Student: The target is a viral minor capsid protein, with this sequence: MIQEYIKDKLETKFNDLEWSVDYKTSDGNYGAVYYDGGDMPDRNDLKGRHVNYQVVIQHEDFERAERIAFGVFDIIHGIIGIRTYHYDAPLFVQYIYAETEPMRIGVINDRMLYTINFNALVYKDYC

The starting design is a 71-residue minibinder: SLPIPLELPDGRVMLQTARQLRSLMRKILGDEYPPELDAGGEDADSEEARRRVLRSFQRMVREHATWPASQ

Predicted structure:
Amino acid sequence: MIQEYIKDKLETKFNDLEWSVDYKTSDGNYGAVYYDGGDMPDRNDLKGRHVNYQVVIQHEDFERAERIAFGVFDIIHGIIGIRTYHYDAPLFVQYIYAETEPMRIGVINDRMLYTINFNALVYKDYC
Amino acid sequence: SLPIPLELPDGRVMLQTARQLRSLMRKILGDEYPPELDAGGEDADSEEARRRVLRSFQRMVREHATWPASQ
């Protein structure tokens, strides 16, 4: 799953967060990568689909939260040429891009919250 | 989806779609998420739907978040 691929890359770099995909498991220092639905087919390539992902992170140390959020942006924005799976179906992710810079939401339950929205261009992998 | 300008409490303006804001509100509010934001099955990108979502998101931030004094 693409959200699991994203989560695994982020967890390796930011291991001071507890990470999950598609649901929140913690109120502590925490990160999650969500599948956020598909958009319309690509207007320039009708075989490609745009798929949305949302990363949400929170941390009690406000400077650390900002560093993680911008680190998430830097790691994921501009990834190209990934082969992965949706269950057993092979997928080719041509690229992933951030739709905006990280958005700081504010402090909730003593943790600073950021979100970053990503879009991926995805094809079925015929190999 | 049509992006809308969201003004945050620190004065930043971020472009967000109604889908992105609903999705984030579901995650933050959980059981307190207002189901009327999804109700009716109307065009989720109508001007009325976008304004309703924007107001709800800004209310959520006002009620549930604090913002440290910034630079």

Where do they meet?

Tutor: Mostly on the target's strands. The binder's own strands gather around target M103. Its first helix spans a polar patch, including target D36, N52 and Q54, and the hydrophobic I105 and L113. A loop near its C-terminus runs along target R104 to I108. All structures and binding outcomes here are computed, not measured.

Student: Binder L6, in the first strand, rests against target M103. Is L6V tolerated without loss of affinity?

Tutor: Yes, and predicted affinity even improves. V6 has no steady target contact in this design. Binder Q20 gains a backbone hydrogen bond to target Q54, while binder L24 stops touching that residue. The shorter, strand-friendly valine may let the binder settle differently. This becomes the parent, the best design so far, on which further changes are made.

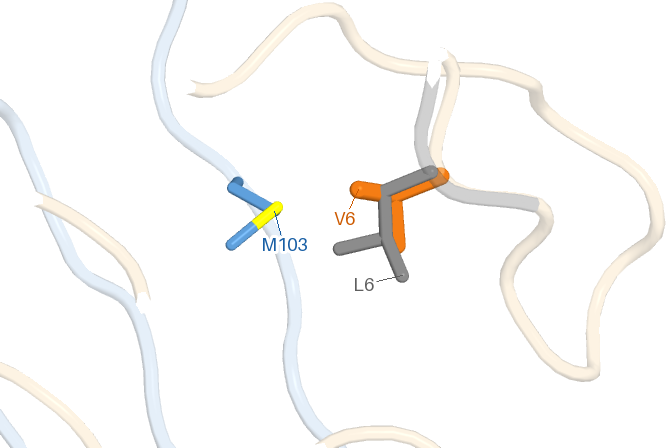
L6V beside target M103, with the old side chain gray, the new one orange and target residues blue. These views use one predicted model apiece and draw its polar contacts as dashes; some don't hold up in repeat predictions, and the text doesn't count them.

Student: Binder S23, in the first helix, hydrogen bonds to target D36. Does S23G lose or gain affinity relative to the parent?

Tutor: It is predicted to lose a great deal, and the binder can no longer be placed reliably. Glycine removes the hydroxyl that bonds to the aspartate and tends to loosen helices, so either effect could contribute.

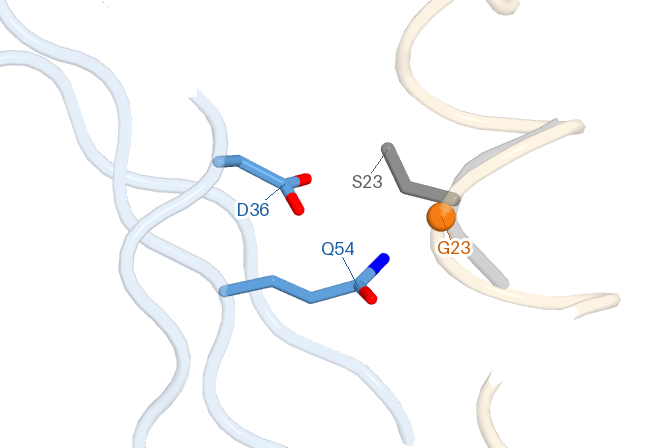
S23G with target D36 and Q54.

Student: Binder R12, in the second strand, has no lasting contact with the target. What happens to affinity with R12M?

Tutor: Predicted affinity falls sharply, with no trustworthy bound arrangement. The parent's contacts don't explain this.

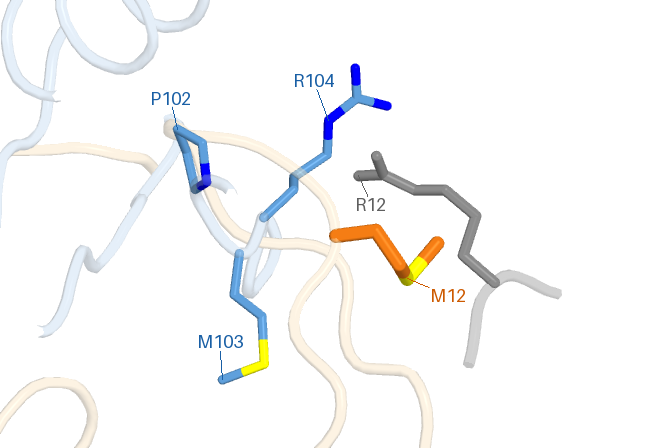
R12M laid onto the parent's pose, with target P102, M103 and R104.

Student: True or false: R12I, replacing that same arginine, makes a weaker binder.

Tutor: True, it is modelled as far weaker, again without a dependable pose. Isoleucine generally suits strands, so strand preference alone seems insufficient here.

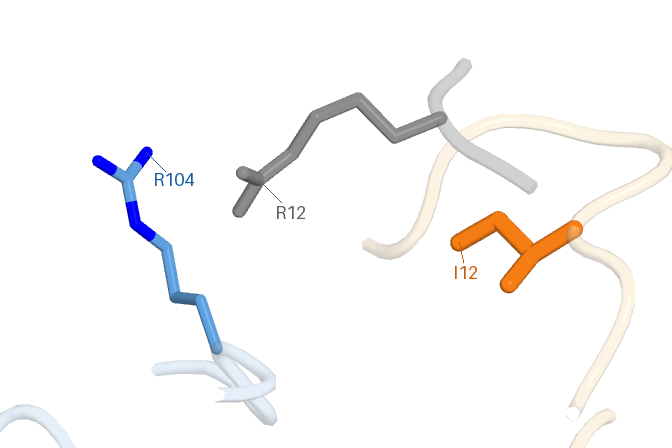
R12I laid onto the parent's pose, with target R104.

Student: Does an aromatic ring there, R12F, damage the interface?

Tutor: Yes, binding is expected to suffer badly, and the placement is again uncertain. All three replacements trade a positive charge for a hydrophobic group. The arginine's charge or polarity may support the binder's fold or its approach to the target.

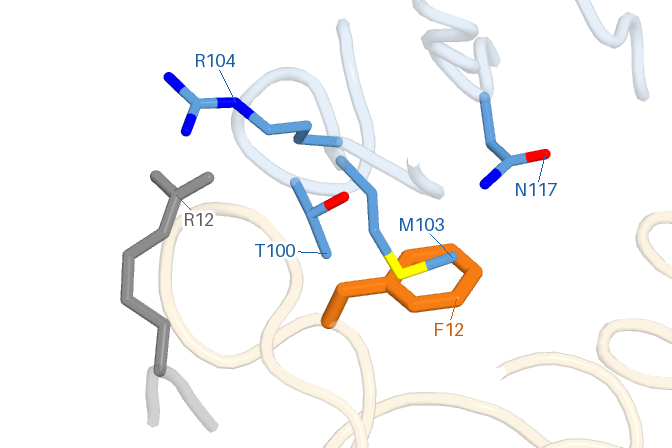
R12F laid onto the parent's pose, with target T100, M103, R104 and N117.

Student: In the parent's first helix, K27 lies against target Y34 and hydrogen bonds to Q54. Would ordering K27R give me a better binder?

Tutor: Yes, a far better one by prediction. R27 keeps those contacts, forms a salt bridge with target D36 and hydrogen bonds to the backbone of target Y35. Arginine's broad guanidinium group can probably reach more partners at once than lysine's amine. That apparently outweighs losing the contacts of binder Q20 with target E99 and binder I28 with target I108. K27R joins L6V in the parent.

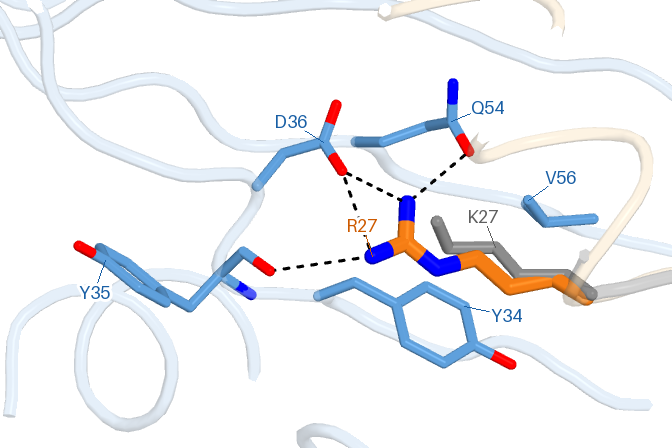
K27R with target Y34, Y35, D36, Q54 and V56.

Student: Binder S23 still hydrogen bonds to target D36. Is S23R tolerated without loss of affinity?

Tutor: No, computed affinity drops. R23 merely leans on target D36. Binder R19 gives up its salt bridge there and its contacts with target N52, pairing with target D39 instead, while binder F57 meets target M103. A bulky second arginine one helical turn away may displace R19. The parent keeps serine.

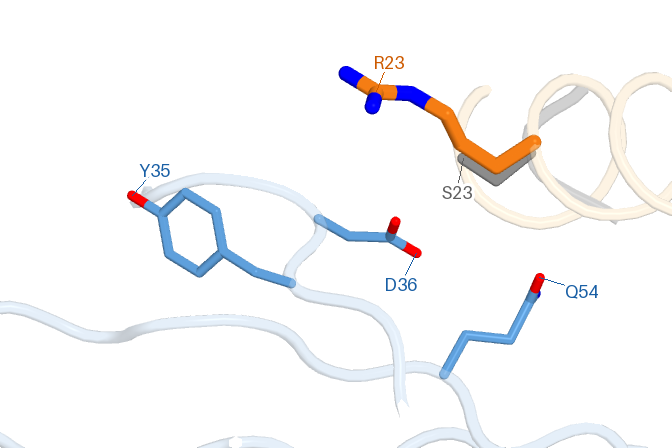
S23R with target Y35, D36 and Q54.

Student: Binder H64, in the second helix, only grazes target V107 and I108. Does H64F gain or lose affinity?

Tutor: It loses affinity in the prediction. F64 is just as marginal a contact, so the hydrophobic ring probably finds little to bury against. Elsewhere, binder R12 picks up target E101 and P102, and binder M14 reaches target T100, gains that don't explain the decline.

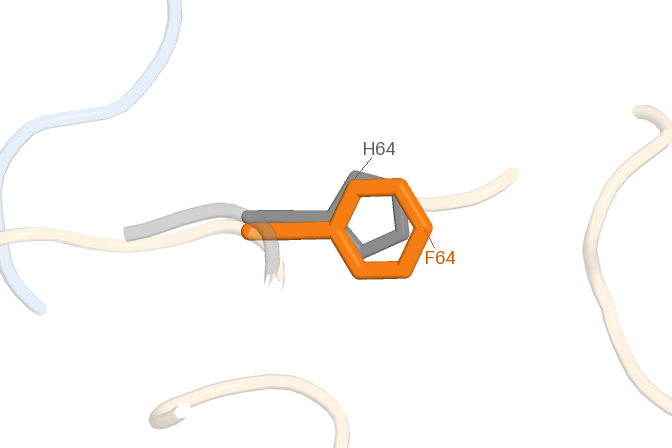
H64F, with no target residue close enough to be drawn.

Student: Binder L8, in the first strand, sits against target M103. What happens to affinity when L8Q is introduced?

Tutor: Predicted affinity rises. Q8 exchanges that packing for a hydrogen bond to the backbone of target R104. Binder Q16 and Q20 gain hydrogen bonds to target T100 and E99 respectively, and binder F57 covers target M103, though binder W67 leaves target G106. The amide likely helps by satisfying an available backbone group on the target strand. L8Q is carried forward with L6V/K27R.

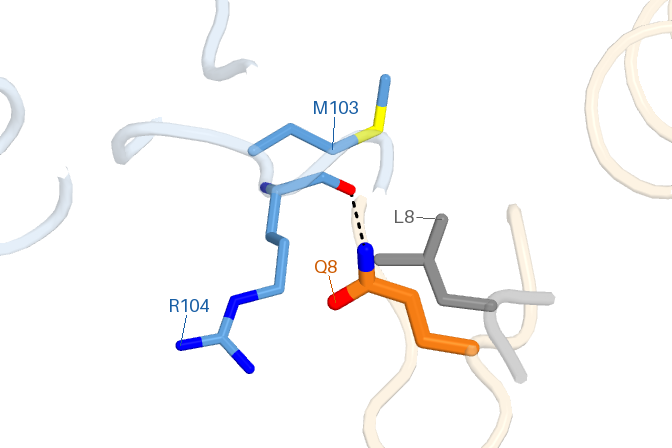
L8Q with target M103 and R104.

Student: Binder Q20, in the first helix, hydrogen bonds to target E99, touches N117 and bonds through its own backbone to Q54. True or false: Q20Y weakens binding.

Tutor: True, predicted binding is much weaker. Y20 keeps the backbone bond, contacts target N52, E99 and N117, and hydrogen bonds to N52 rather than E99. But binder R19 loses its hydrogen bond to N52 and its salt bridge to target D36, and binder Q16 lets go of target T100. The large ring seems to disrupt its neighbours' polar network.

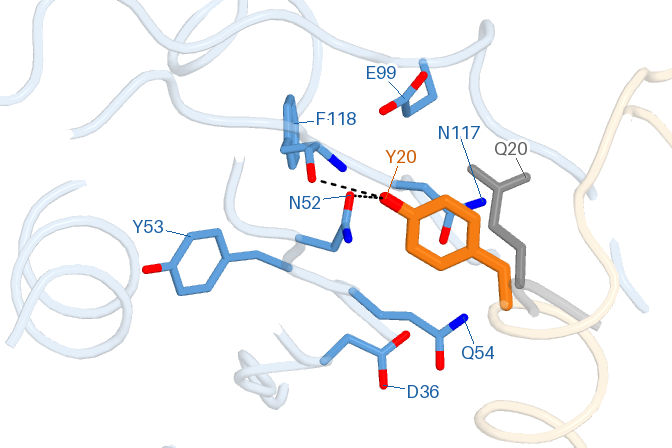
Q20Y with target residues including D36, N52, Q54, E99 and N117.

Student: Binder V61, in the second helix, just brushes target I105. Does V61P damage the interface?

Tutor: No, binding is expected to hold. P61 skims target I108 instead. Some contacts appear, including a salt bridge from binder R12 to target E101, while others go, including the hydrogen bonds to target T100 and E99. Proline usually disturbs helices, but may be tolerable this near the helix's end. The parent is unchanged.

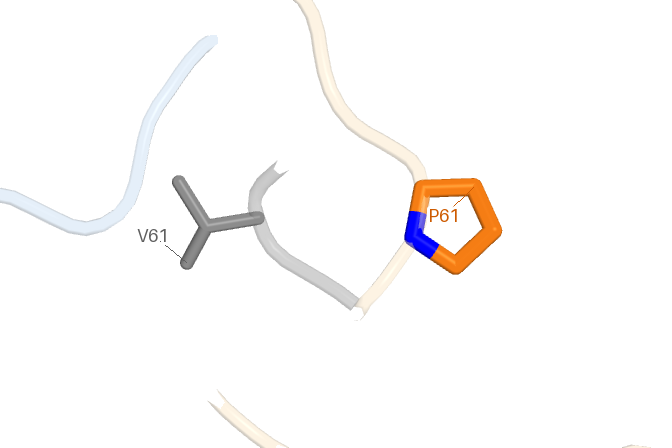
V61P with the parent laid onto the new pose and no target residue close enough to be drawn.

Student: Back to binder S23 and its hydrogen bond to target D36: would ordering S23N give me a better binder?

Tutor: No, the prediction is an equivalent one. N23 keeps that bond and also nestles against D36. Binder R19 and L24 gain contacts, while the hydrogen bonds to target T100 and E99 disappear. Taken with glycine and arginine, this suggests the position suits a compact hydrogen bond donor. Serine stays.

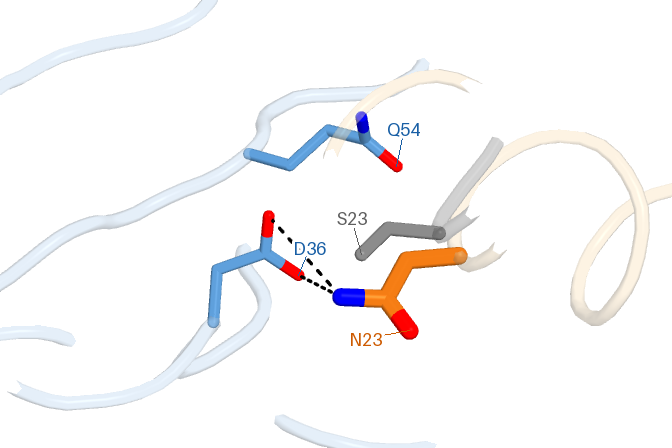
S23N with target D36 and Q54.

Student: Binder Q16, in the second strand, hydrogen bonds to target T100 and N117 and lies on M103. Is Q16V tolerated?

Tutor: No, the modelled loss of affinity is large. V16 hardly reaches target T100 and M103, and binder F57 replaces binder I28 against target I105. Valine is probably too short to fill the space, and its side chain cannot hydrogen bond.

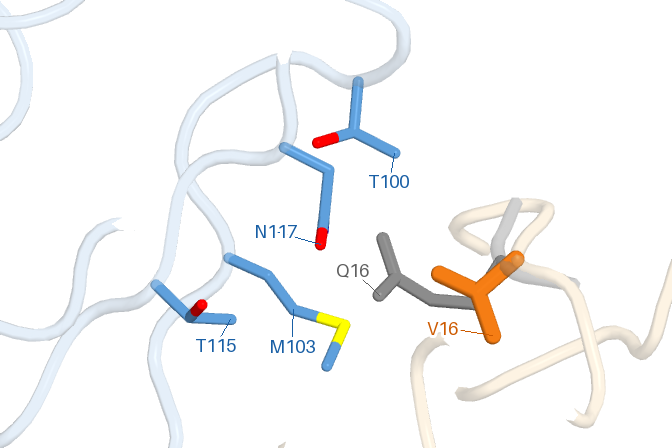
Q16V with target T100, M103, T115 and N117.

Student: Binder Q8 bonds to the backbone of target R104. Does Q8F lose or gain affinity relative to the parent?

Tutor: It is predicted to lose heavily. F8 presses against target M103 and I105, but the hydrogen bond is gone, and binder I28, F57 and P68 each lose packing. Binder D10 gains a salt bridge to target R104, yet binder R12 brings a like charge close to it. The ring may crowd out neighbouring contacts. Glutamine outranks both leucine and phenylalanine here, which points to its hydrogen bond.

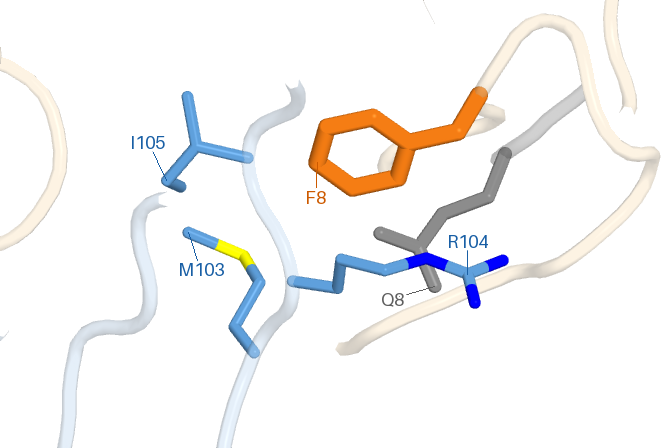
Q8F with target M103, R104 and I105.

Student: Binder L21, in the first helix, makes only glancing contact with target M103. What does L21W do to affinity?

Tutor: Computed affinity falls steeply, and no convincing complex emerges. Tryptophan may be too large for the binder's own packing, though there are no reliable contacts to confirm that.

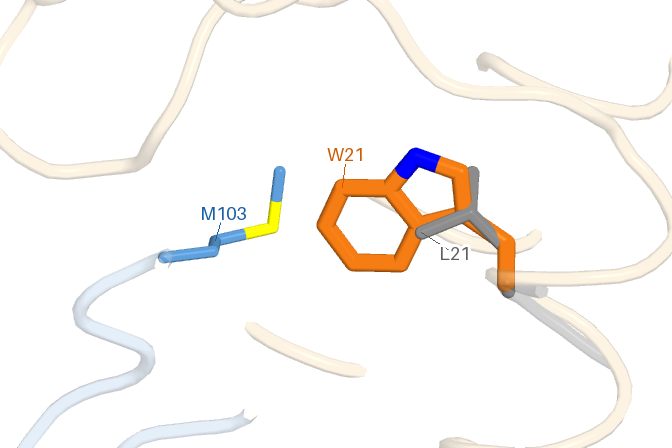
L21W with target M103.

Student: Binder A65, in the C-terminal loop, tucks against target G106 and I108. True or false: A65I makes a weaker binder.

Tutor: True, it is predicted to be weaker. I65 keeps those contacts and adds target I105, but binder F57 comes off target M103. Extra bulk where the loop lies close to the target may shift the neighbouring helix.

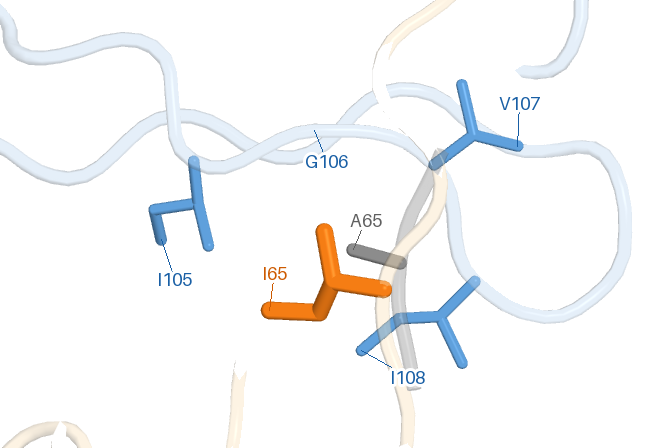
A65I with target I105, G106, V107 and I108.

Student: Binder Q16 has its hydrogen bonds to target T100 and N117 and its contact with M103. Does Q16W damage the interface?

Tutor: Yes, binding is expected to suffer. W16 lies across target M103, T115 and N117 without those hydrogen bonds. Binder R19 gains a bond to the backbone of target D36, while binder I28 leaves target I105. The predicted loss is smaller than with valine, perhaps because the ring's packing partly compensates for the missing amide.

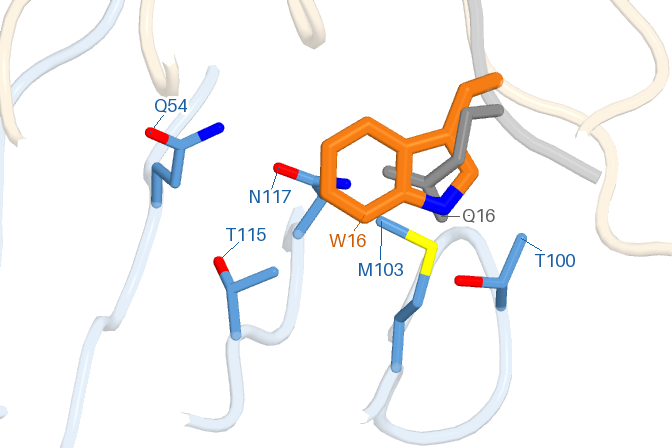
Q16W with target Q54, T100, M103, T115 and N117.

Student: Which design ranks highest overall?

Tutor: L6V/L8Q/K27R, which is predicted to bind far better than the start and has a confidently modelled interface. Its sequence is: SLPIPVEQPDGRVMLQTARQLRSLMRRILGDEYPPELDAGGEDADSEEARRRVLRSFQRMVREHATWPASQ

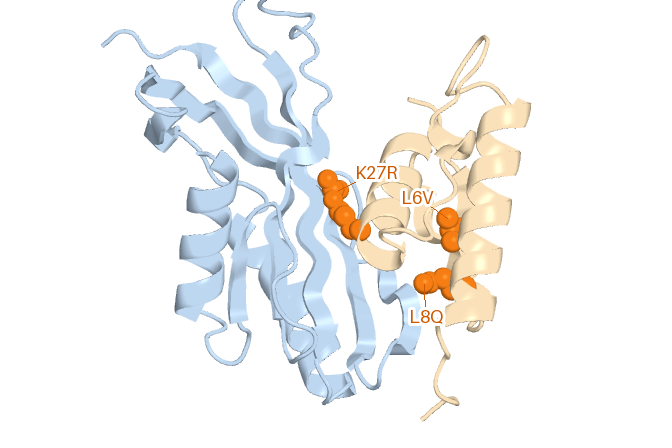
The whole final complex, with the target pale blue, the binder pale orange and the L6V/L8Q/K27R side chains as orange spheres.

Student: What does this target want from a binder?

Tutor: The predictions favor well-placed polar groups around modest hydrophobic packing. On the binder's first helix, that means R27 reaching target Y34, Y35, D36 and Q54, a compact donor such as serine or asparagine at 23, and R19 and Q20 left free to engage target D36, N52 and E99. On the binder's strands, they favor glutamine at 8 for the backbone of target R104, glutamine at 16 for target T100 and N117, and valine over leucine at 6.

In the best design, binder V6, M14 and F57 cover target M103, and binder L24 and I28 meet target I105. The binder's loop from A65 to P68 follows the target strand, with a backbone bond from binder T66 to target V107 and alanine preferred over isoleucine at 65.

The predictions disfavor hydrophobic replacements at binder positions 8, 12 and 16, aromatic replacements at 20, 21 and 64, and glycine or arginine at 23. They also favor caution with residues such as binder R12 and L21, which can matter despite making little contact with the target.